Student: The target is an HPr domain-containing protein from Oceanobacillus, with this sequence: MVERYVSLEKINDVKDFVEIVSRYDYKVDIISDTYVLSAKSIMGIFSLDLTKPLKLRIHADSCDDLLADIAPYLSE

The starting binder is a nanobody, numbered sequentially along its chain: QVQLVETGGGLVQAGGSLRLSCVASGGISNIYIMGWFRQAPGKERDFVAGIFISDGETYYQDSVKGRFTISRDNAKNTVYLQMNSLKPEDTAVYYCKALAPDPRRGDRLYSVWGRGTLVTVSS

Structure prediction before any mutation:
């Protein structure tokens, strides 16, 4: 299981991020304070506070391909 | 700065219809996504429907698919929620939400909520 933080702060980030993650068969969750939501659900992400980083949980032992594709959204 | 005003709430019998409106002061064209949430007494605020303003792509919670339709009228700076086949479990305060870029902050998104409009569906 791999965990990372992402920031979806700008125009189109939400839609672009969901499209990238949806290309993979991995189960990918976004963890917000009280919720666990699918990272493939655009309406779930719209319900979150996007002003702060979101915790991403990838249910895989290794996911280097996905991590490379979402690198622009990873929080420093 | 964007402000949202909801109208169209009221009391309606089960099986009836209502149309909610959300007017965005300062214009709708600068908004990335608008949508509707609802909060029943004692429950958390829950997503209902959303629309991307630029291309009109829409999204719905499963429990409202086929009964509710979200739409936009850019000329009136308004997003609508047409609610058909209403059920008592649809009773809630309905809130409009928008995500908009702030050009003074490098187009970082900010969120705005309306004050809400009450929808009561009687059996």
């Amino acid at each position: 299981m791999v965990e990372r933080y992402v920031s979806l702060e700008k125009i189109n980030d939400v839609k672009d991020f969901v499209e990238i993650v949806s290309r993979y068969d991995y189960k990918v969750d976004i963890i917000s304070d009280t919720y666990v939501l699918s990272a493939k659900s655009i309406m779930g992400i719209f319900s979150l506070d996007l002003t702060k980083p979101l915790k991403l949980r990838i249910h895989a032992d290794s996911c280097d391909d996905l991590l490379a594709d979402i690198a622009p959204y990873l929080s420093e | 700065q964007v402000q949202l005003v909801e109208t169209g709430g009221g009391l309606v019998q089960a099986g009836g219809s209502l149309r909610l409106s959300c007017v965005a002061s300062g214009g709708i064209s600068n908004i990335y996504i608008m949508g509707w949430f609802r909060q029943a007494p004692g429950k958390e605020r829950d997503f209902v429907a959303g629309i991307f303003i630029s291309d009109g792509e829409t999204y719905y919670q499963d429990s409202v698919k086929g009964r509710f339709t979200i739409s936009r009228d850019n000329a009136k700076n308004t997003v609508y929620l047409q609610m058909n086949s209403l059920k008592p479990e649809d009773t809630a305060v309905y809130y409009c939400k928008a995500l908009a870029p702030d050009p003074r902050r490098g187009d970082r998104l900010y969120s705005v909520w309306g004050r809400g409009t009450l929808v009561t569906v009687s059996s």

Tutor: All the structures and effects on binding here are computed predictions, not measurements.

Student: Changing the binder with Glu57Arg and Gly106Phe would impair recognition of the target. True?

Tutor: True, recognition is predicted to be impaired. Glu57 in CDR2 forms a salt bridge with the target's Lys15, while Gly106 in CDR3 only grazes the target's Lys10. The variant cannot be placed reliably. Arginine may repel Lys15, or phenylalanine may crowd the loop, but the two effects cannot be separated.

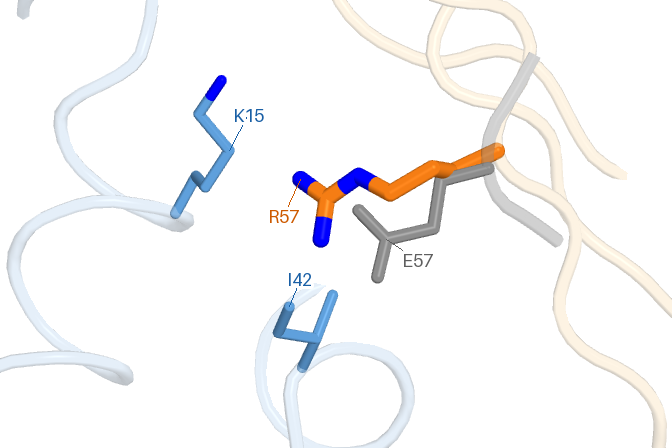
Glu57Arg is shown with target Lys15 and Ile42, the old side chain in gray, the new one in orange and target residues in blue. Only one of the repeated predictions is pictured each time, with dashes for its possible hydrogen bonds; some don't hold up in repeat predictions, and the text doesn't count them.

Student: What's the binding outcome of Asp107Gly?

Tutor: No meaningful shift is predicted. This CDR3 position just brushes the target's Glu9 and Lys10 as either residue, so the aspartate seems to contribute little. The starting design remains the current lead.

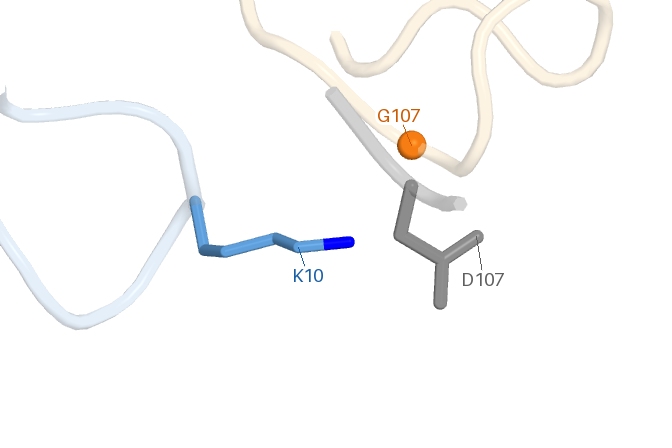
Asp107Gly is shown with target Lys10.

Student: Would ordering Phe52Gly with Pro101Ala give me a better binder than I have now?

Tutor: No, an equivalent binder is expected. Phe52 in CDR2 rests against the target's Lys15 and Ile42, and Pro101 in CDR3 against its Ile11. Neither smaller replacement keeps a steady contact. New contacts may compensate: binder Ile33 reaches target Met43, and binder Glu44 touches and hydrogen-bonds to target Thr34. Neither change is kept.

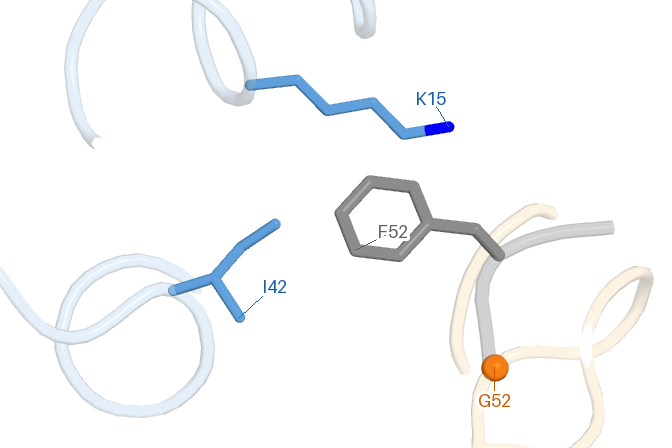
Phe52Gly is shown with target Lys15 and Ile42.

Student: Say whether Gly35Val hurts or helps binding to the target.

Tutor: It hurts predicted binding. Gly35 in CDR1 lies just within reach of the target's Phe46, and with valine there is no dependable bound arrangement. A branched side chain may take up room that the target's ring needs.

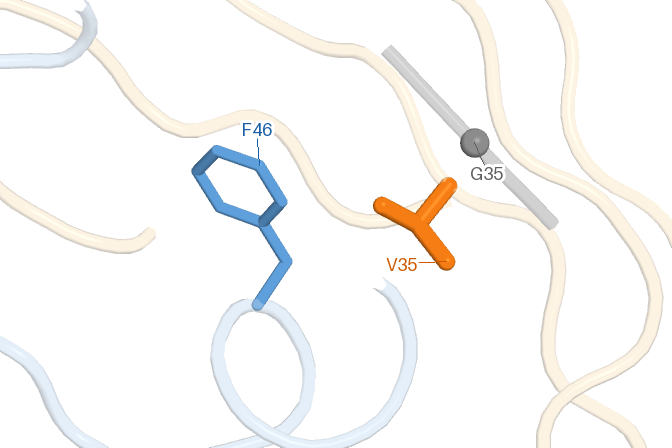
Gly35Val is shown with target Phe46.

Student: Do Leu99Trp and Arg108Asn together make this a weaker binder?

Tutor: Yes, a weaker binder in the prediction. Within CDR3, Leu99 packs against the target's Phe46, and Arg108 forms a salt bridge with its Glu9. The variant's placement is too uncertain to read new contacts. Tryptophan could be too bulky and asparagine lacks the positive charge, so either might be responsible.

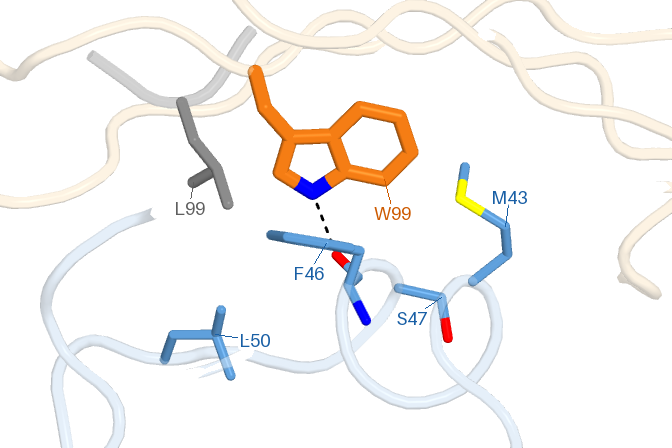
Leu99Trp is shown with target Met43, Phe46, Ser47 and Leu50.

Student: Does Met34Ser with Phe52Ile favour binding or disfavour it?

Tutor: Neither, the predictions suggest. Position 34 in CDR1 hardly meets the target's Phe46 before or after. At binder position 52, isoleucine keeps the contact with target Ile42 but gives up Lys15. Binder Ile33 gains target Met43, while binder Phe47 loses target Phe46. These trades appear to balance, and the current lead stays.

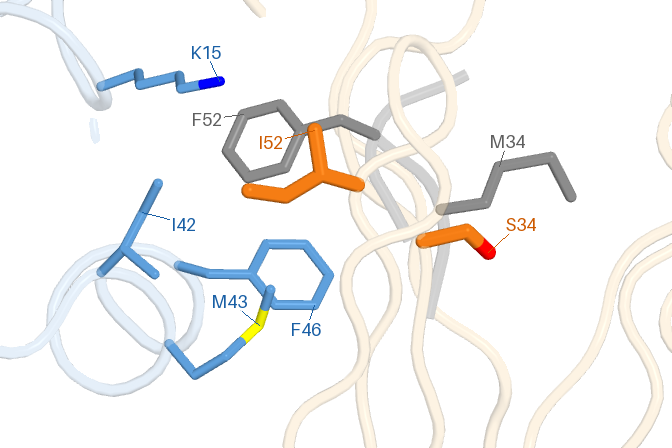
Phe52Ile and Met34Ser are shown with target Lys15, Ile42, Met43 and Phe46.

Student: Tyr32Gln would impair recognition of the target. True?

Tutor: Not true; modelled recognition stays steady. Tyr32 in CDR1 lies against the target's Ile11, Asn12 and Val14 and hydrogen-bonds to the backbone of its Asn12 and Lys15. Glutamine merely grazes Ile11. Perhaps tyrosine's contacts are worth little, or new packing of binder Phe52 against target Ile11 and Met43 offsets the loss. The change is not kept.

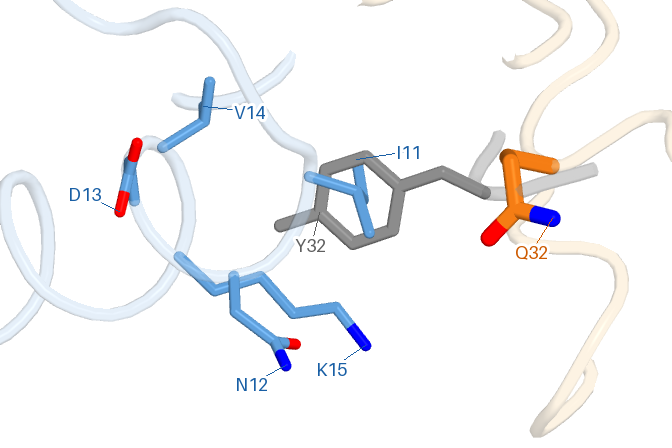
Tyr32Gln is shown with target residues Ile11 through Lys15.

Student: What's the binding outcome of Tyr32Trp?

Tutor: A large predicted improvement, and this variant becomes the current lead. Tryptophan gives up tyrosine's hydrogen bonds and its contact with target Asn12, but packs against the target's Ile11, Val14, Lys15 and Ile42. Its larger ring probably covers this mostly nonpolar helical patch better, since even lysine offers a hydrocarbon stem.

Binder Ile33 and Phe52 also gain target Met43. The improvement comes despite losing the hydrogen bond from binder Glu44 to target Tyr35, and the packing of binder Phe52 and Tyr59 against target Lys15 and Ile42, respectively.

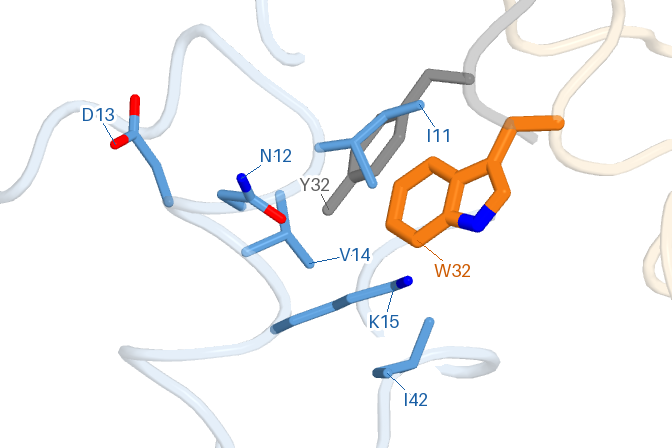
Tyr32Trp is shown with target residues Ile11 through Lys15, and Ile42.

Student: With Trp32 in place, would ordering Asp107Gly give me a better binder?

Tutor: No, an equivalent one is predicted. Both residues only skim the target's Glu9 and Lys10. Binder Glu44 picks up a contact with target Tyr35 to no clear benefit, so Asp107 stays.

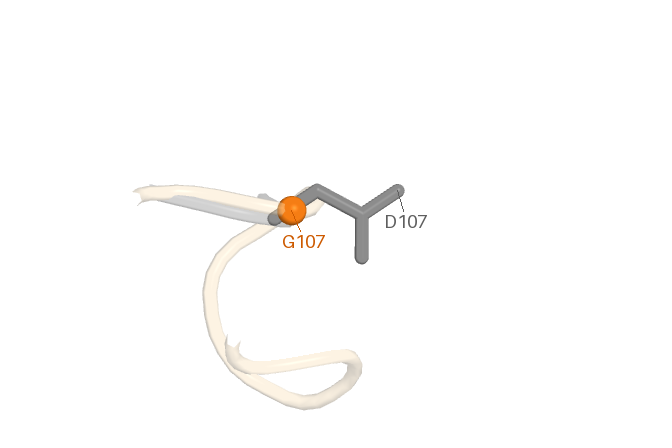
Asp107Gly is shown, with no target residue close enough to draw.

Student: Say whether Trp32Phe with Ile33Leu hurts or helps.

Tutor: It hurts computed binding badly. Phenylalanine reaches only the target's Ile11, losing Val14, Lys15 and Ile42. Next door in CDR1, leucine keeps target Phe46 but loses Met43. The backbone hydrogen bond from binder Arg45 to target Tyr35 also goes, and gains elsewhere, including a salt bridge from binder Asp55 to target Lys15, do not compensate. Reduced nonpolar coverage is a likely cause, though neither change can be blamed alone.

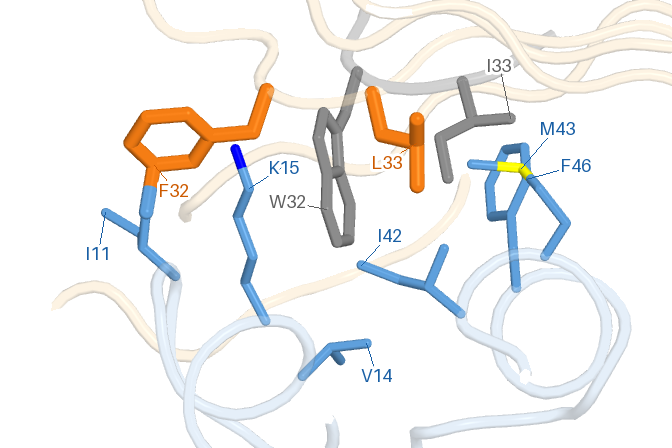
Trp32Phe and Ile33Leu are shown with target Ile11, Val14, Lys15, Ile42, Met43 and Phe46.

Student: Does Leu109Thr make this a weaker binder?

Tutor: Yes, it is expected to be much weaker. Leu109 in CDR3 sits against the target's Glu9, Lys10 and Ile11, and makes a backbone-to-backbone hydrogen bond with that Glu9. With threonine, no convincing complex emerges. Threonine could make the same backbone bond, so leucine's larger nonpolar side chain is probably what holds this stretch in place.

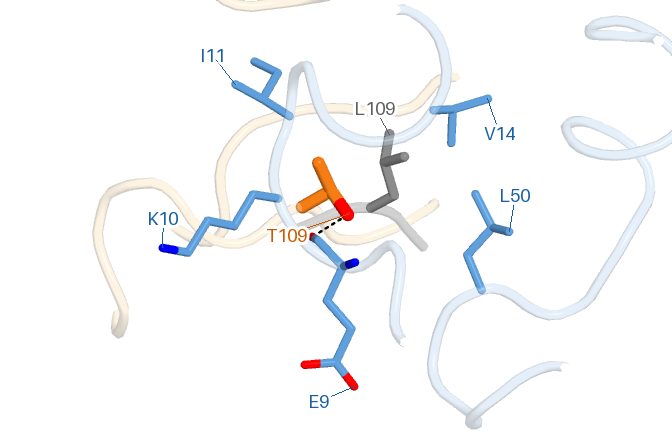
Leu109Thr is shown with target Glu9, Lys10, Ile11, Val14 and Leu50.

Student: Does Asp107Lys favour binding or disfavour it?

Tutor: It strongly disfavours predicted binding. Aspartate lightly touches the target's Glu9 and Lys10, whereas lysine makes no lasting contact. Backbone hydrogen bonds from binder Gly106 to target Lys10 and from binder Arg45 to target Tyr35 disappear, although binder Tyr59 gains target Ile42. Since glycine is tolerated here, losing the acid is an unlikely cause. Positive charge near the target's Lys10 may instead displace the loop.

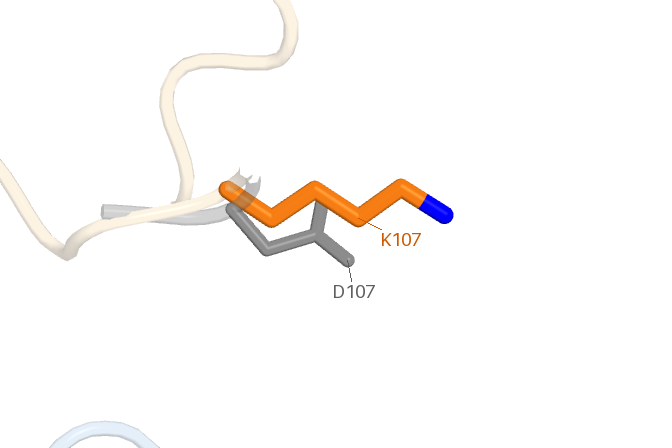
Asp107Lys is shown with the old binder laid onto the new pose and no target residue close enough to draw.

Student: Trp32Phe with Met34Phe would impair recognition of the target. True?

Tutor: True, modelled recognition is severely impaired. In the current lead, Trp32 spans the target's Ile11, Val14, Lys15 and Ile42, while Met34 scarcely reaches its Phe46. The variant has no trustworthy placement. The smaller ring at 32 may lose coverage, and the new ring at 34 may disturb the nanobody's own core.

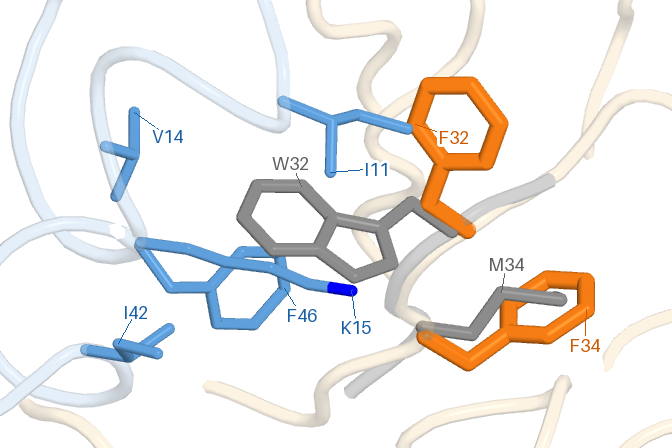
Trp32Phe and Met34Phe are laid onto the earlier design's pose, with target Ile11, Val14, Lys15, Ile42 and Phe46.

Student: What's the binding outcome of Asn30Gly with Phe52Ile?

Tutor: A predicted improvement, so both changes join Trp32 in the current lead. Position 30 in CDR1 has no steady target contact as either residue. At binder position 52, isoleucine keeps target Met43 and loses Ile42, while binder Glu44 gains packing against target Tyr35. These contacts do not really explain the gain. Glycine might let CDR1 bend more comfortably, but neither change is isolated.

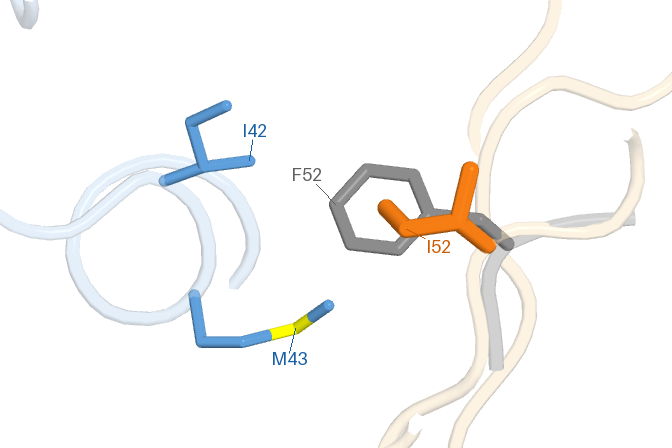
Phe52Ile is shown with target Ile42 and Met43.

Student: Would ordering Lys97His with Pro101Ile give me a better binder than I have now?

Tutor: No, a far worse binder is predicted. Lys97 in CDR3 packs against the target's Phe46 and hydrogen-bonds to the backbone of its Phe46 and Leu48. Histidine keeps the Phe46 interactions but misses Leu48. Binder position 101 touches target Ile11 either way. Elsewhere, binder Ile52 loses target Met43 and binder Leu109 gains target Leu50. Lysine's reach and charge may suit the backbone carbonyls at this helix end, though losing proline's rigidity could matter too.

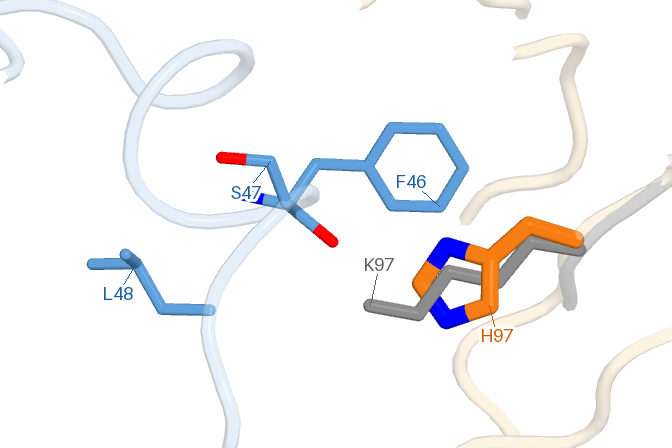
Lys97His is shown with target Phe46, Ser47 and Leu48.

Student: Say whether Gly35Leu with Arg108Gly hurts or helps.

Tutor: It hurts predicted binding greatly. Gly35 borders the target's Phe46, and Arg108 now leans against its Glu9. Where the variant would sit is unclear. Crowding at binder position 35 would fit the valine result, but removing arginine may also cost a contact and loosen CDR3.

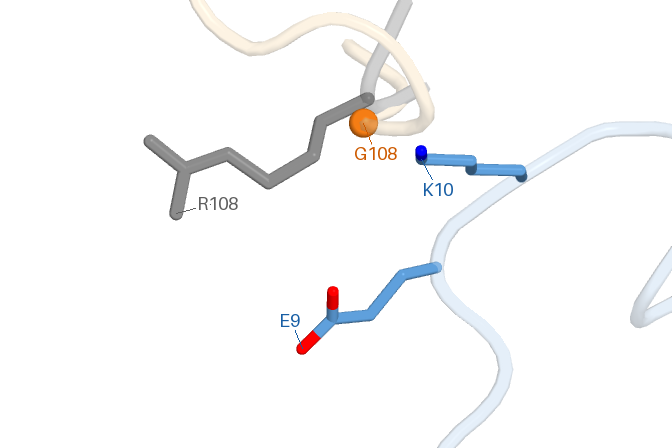
Arg108Gly is laid onto the earlier design's pose, with target Glu9 and Lys10.

Student: Do Ile51Leu and Asp107Glu make this a weaker binder?

Tutor: Not weaker, just equivalent in the prediction. Position 51 in CDR2 still only brushes the target's Met43, and binder position 107 stays at the fringe of target Glu9 and Lys10. Both changes preserve the chemistry at marginal contacts, which probably explains the indifference. Neither is kept.

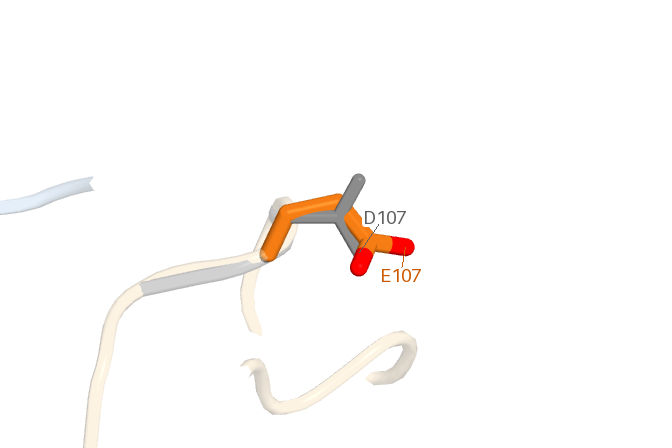
Asp107Glu is shown, with no target residue close enough to draw.

Student: Which design is best overall?

Tutor: The one carrying Asn30Gly, Tyr32Trp and Phe52Ile, predicted to bind far better than the start: QVQLVETGGGLVQAGGSLRLSCVASGGISGIWIMGWFRQAPGKERDFVAGIIISDGETYYQDSVKGRFTISRDNAKNTVYLQMNSLKPEDTAVYYCKALAPDPRRGDRLYSVWGRGTLVTVSS

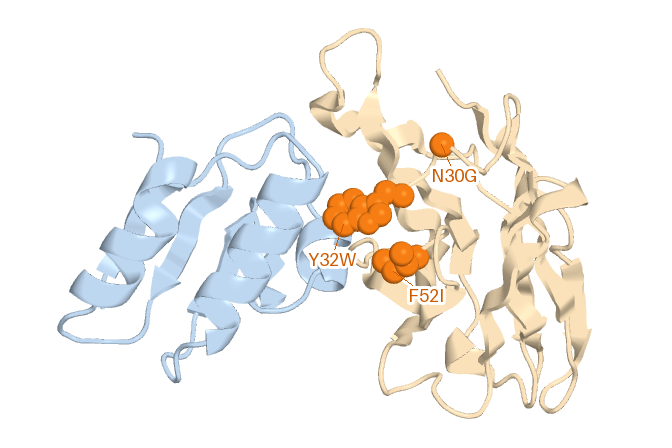
The whole final complex is shown with the target in pale blue, the binder in pale orange and side chains that differ from the start as orange spheres.

Student: What does this target want from a binder?

Tutor: The predictions favour broad nonpolar coverage of its helices. The clearest gain is tryptophan at binder position 32, spanning target Ile11, Val14, Lys15 and Ile42. The binder's Ile33, Phe37, Phe47 and Leu99 surround target Phe46, while its Ile33, Phe47, Ile52 and Tyr59 meet target Met43. Binder position 52 does not appear to need a ring.

They also favour a nonpolar leucine at binder position 109, against target Glu9 through Ile11, and tiny glycine at binder position 35. A long, positive lysine at 97, bonding to the target's backbone, looks useful too, although that evidence comes from paired changes, as does the case for the binder's Gly30 and Ile52.

In the binder, the predictions argue against bulk at 35, a small polar residue at 109, and lysine at 107, where glycine or an acid is tolerated. Less certainly, they discourage shrinking Trp32 to phenylalanine, reversing the charge at 57, enlarging 99 or 106, and removing Arg108.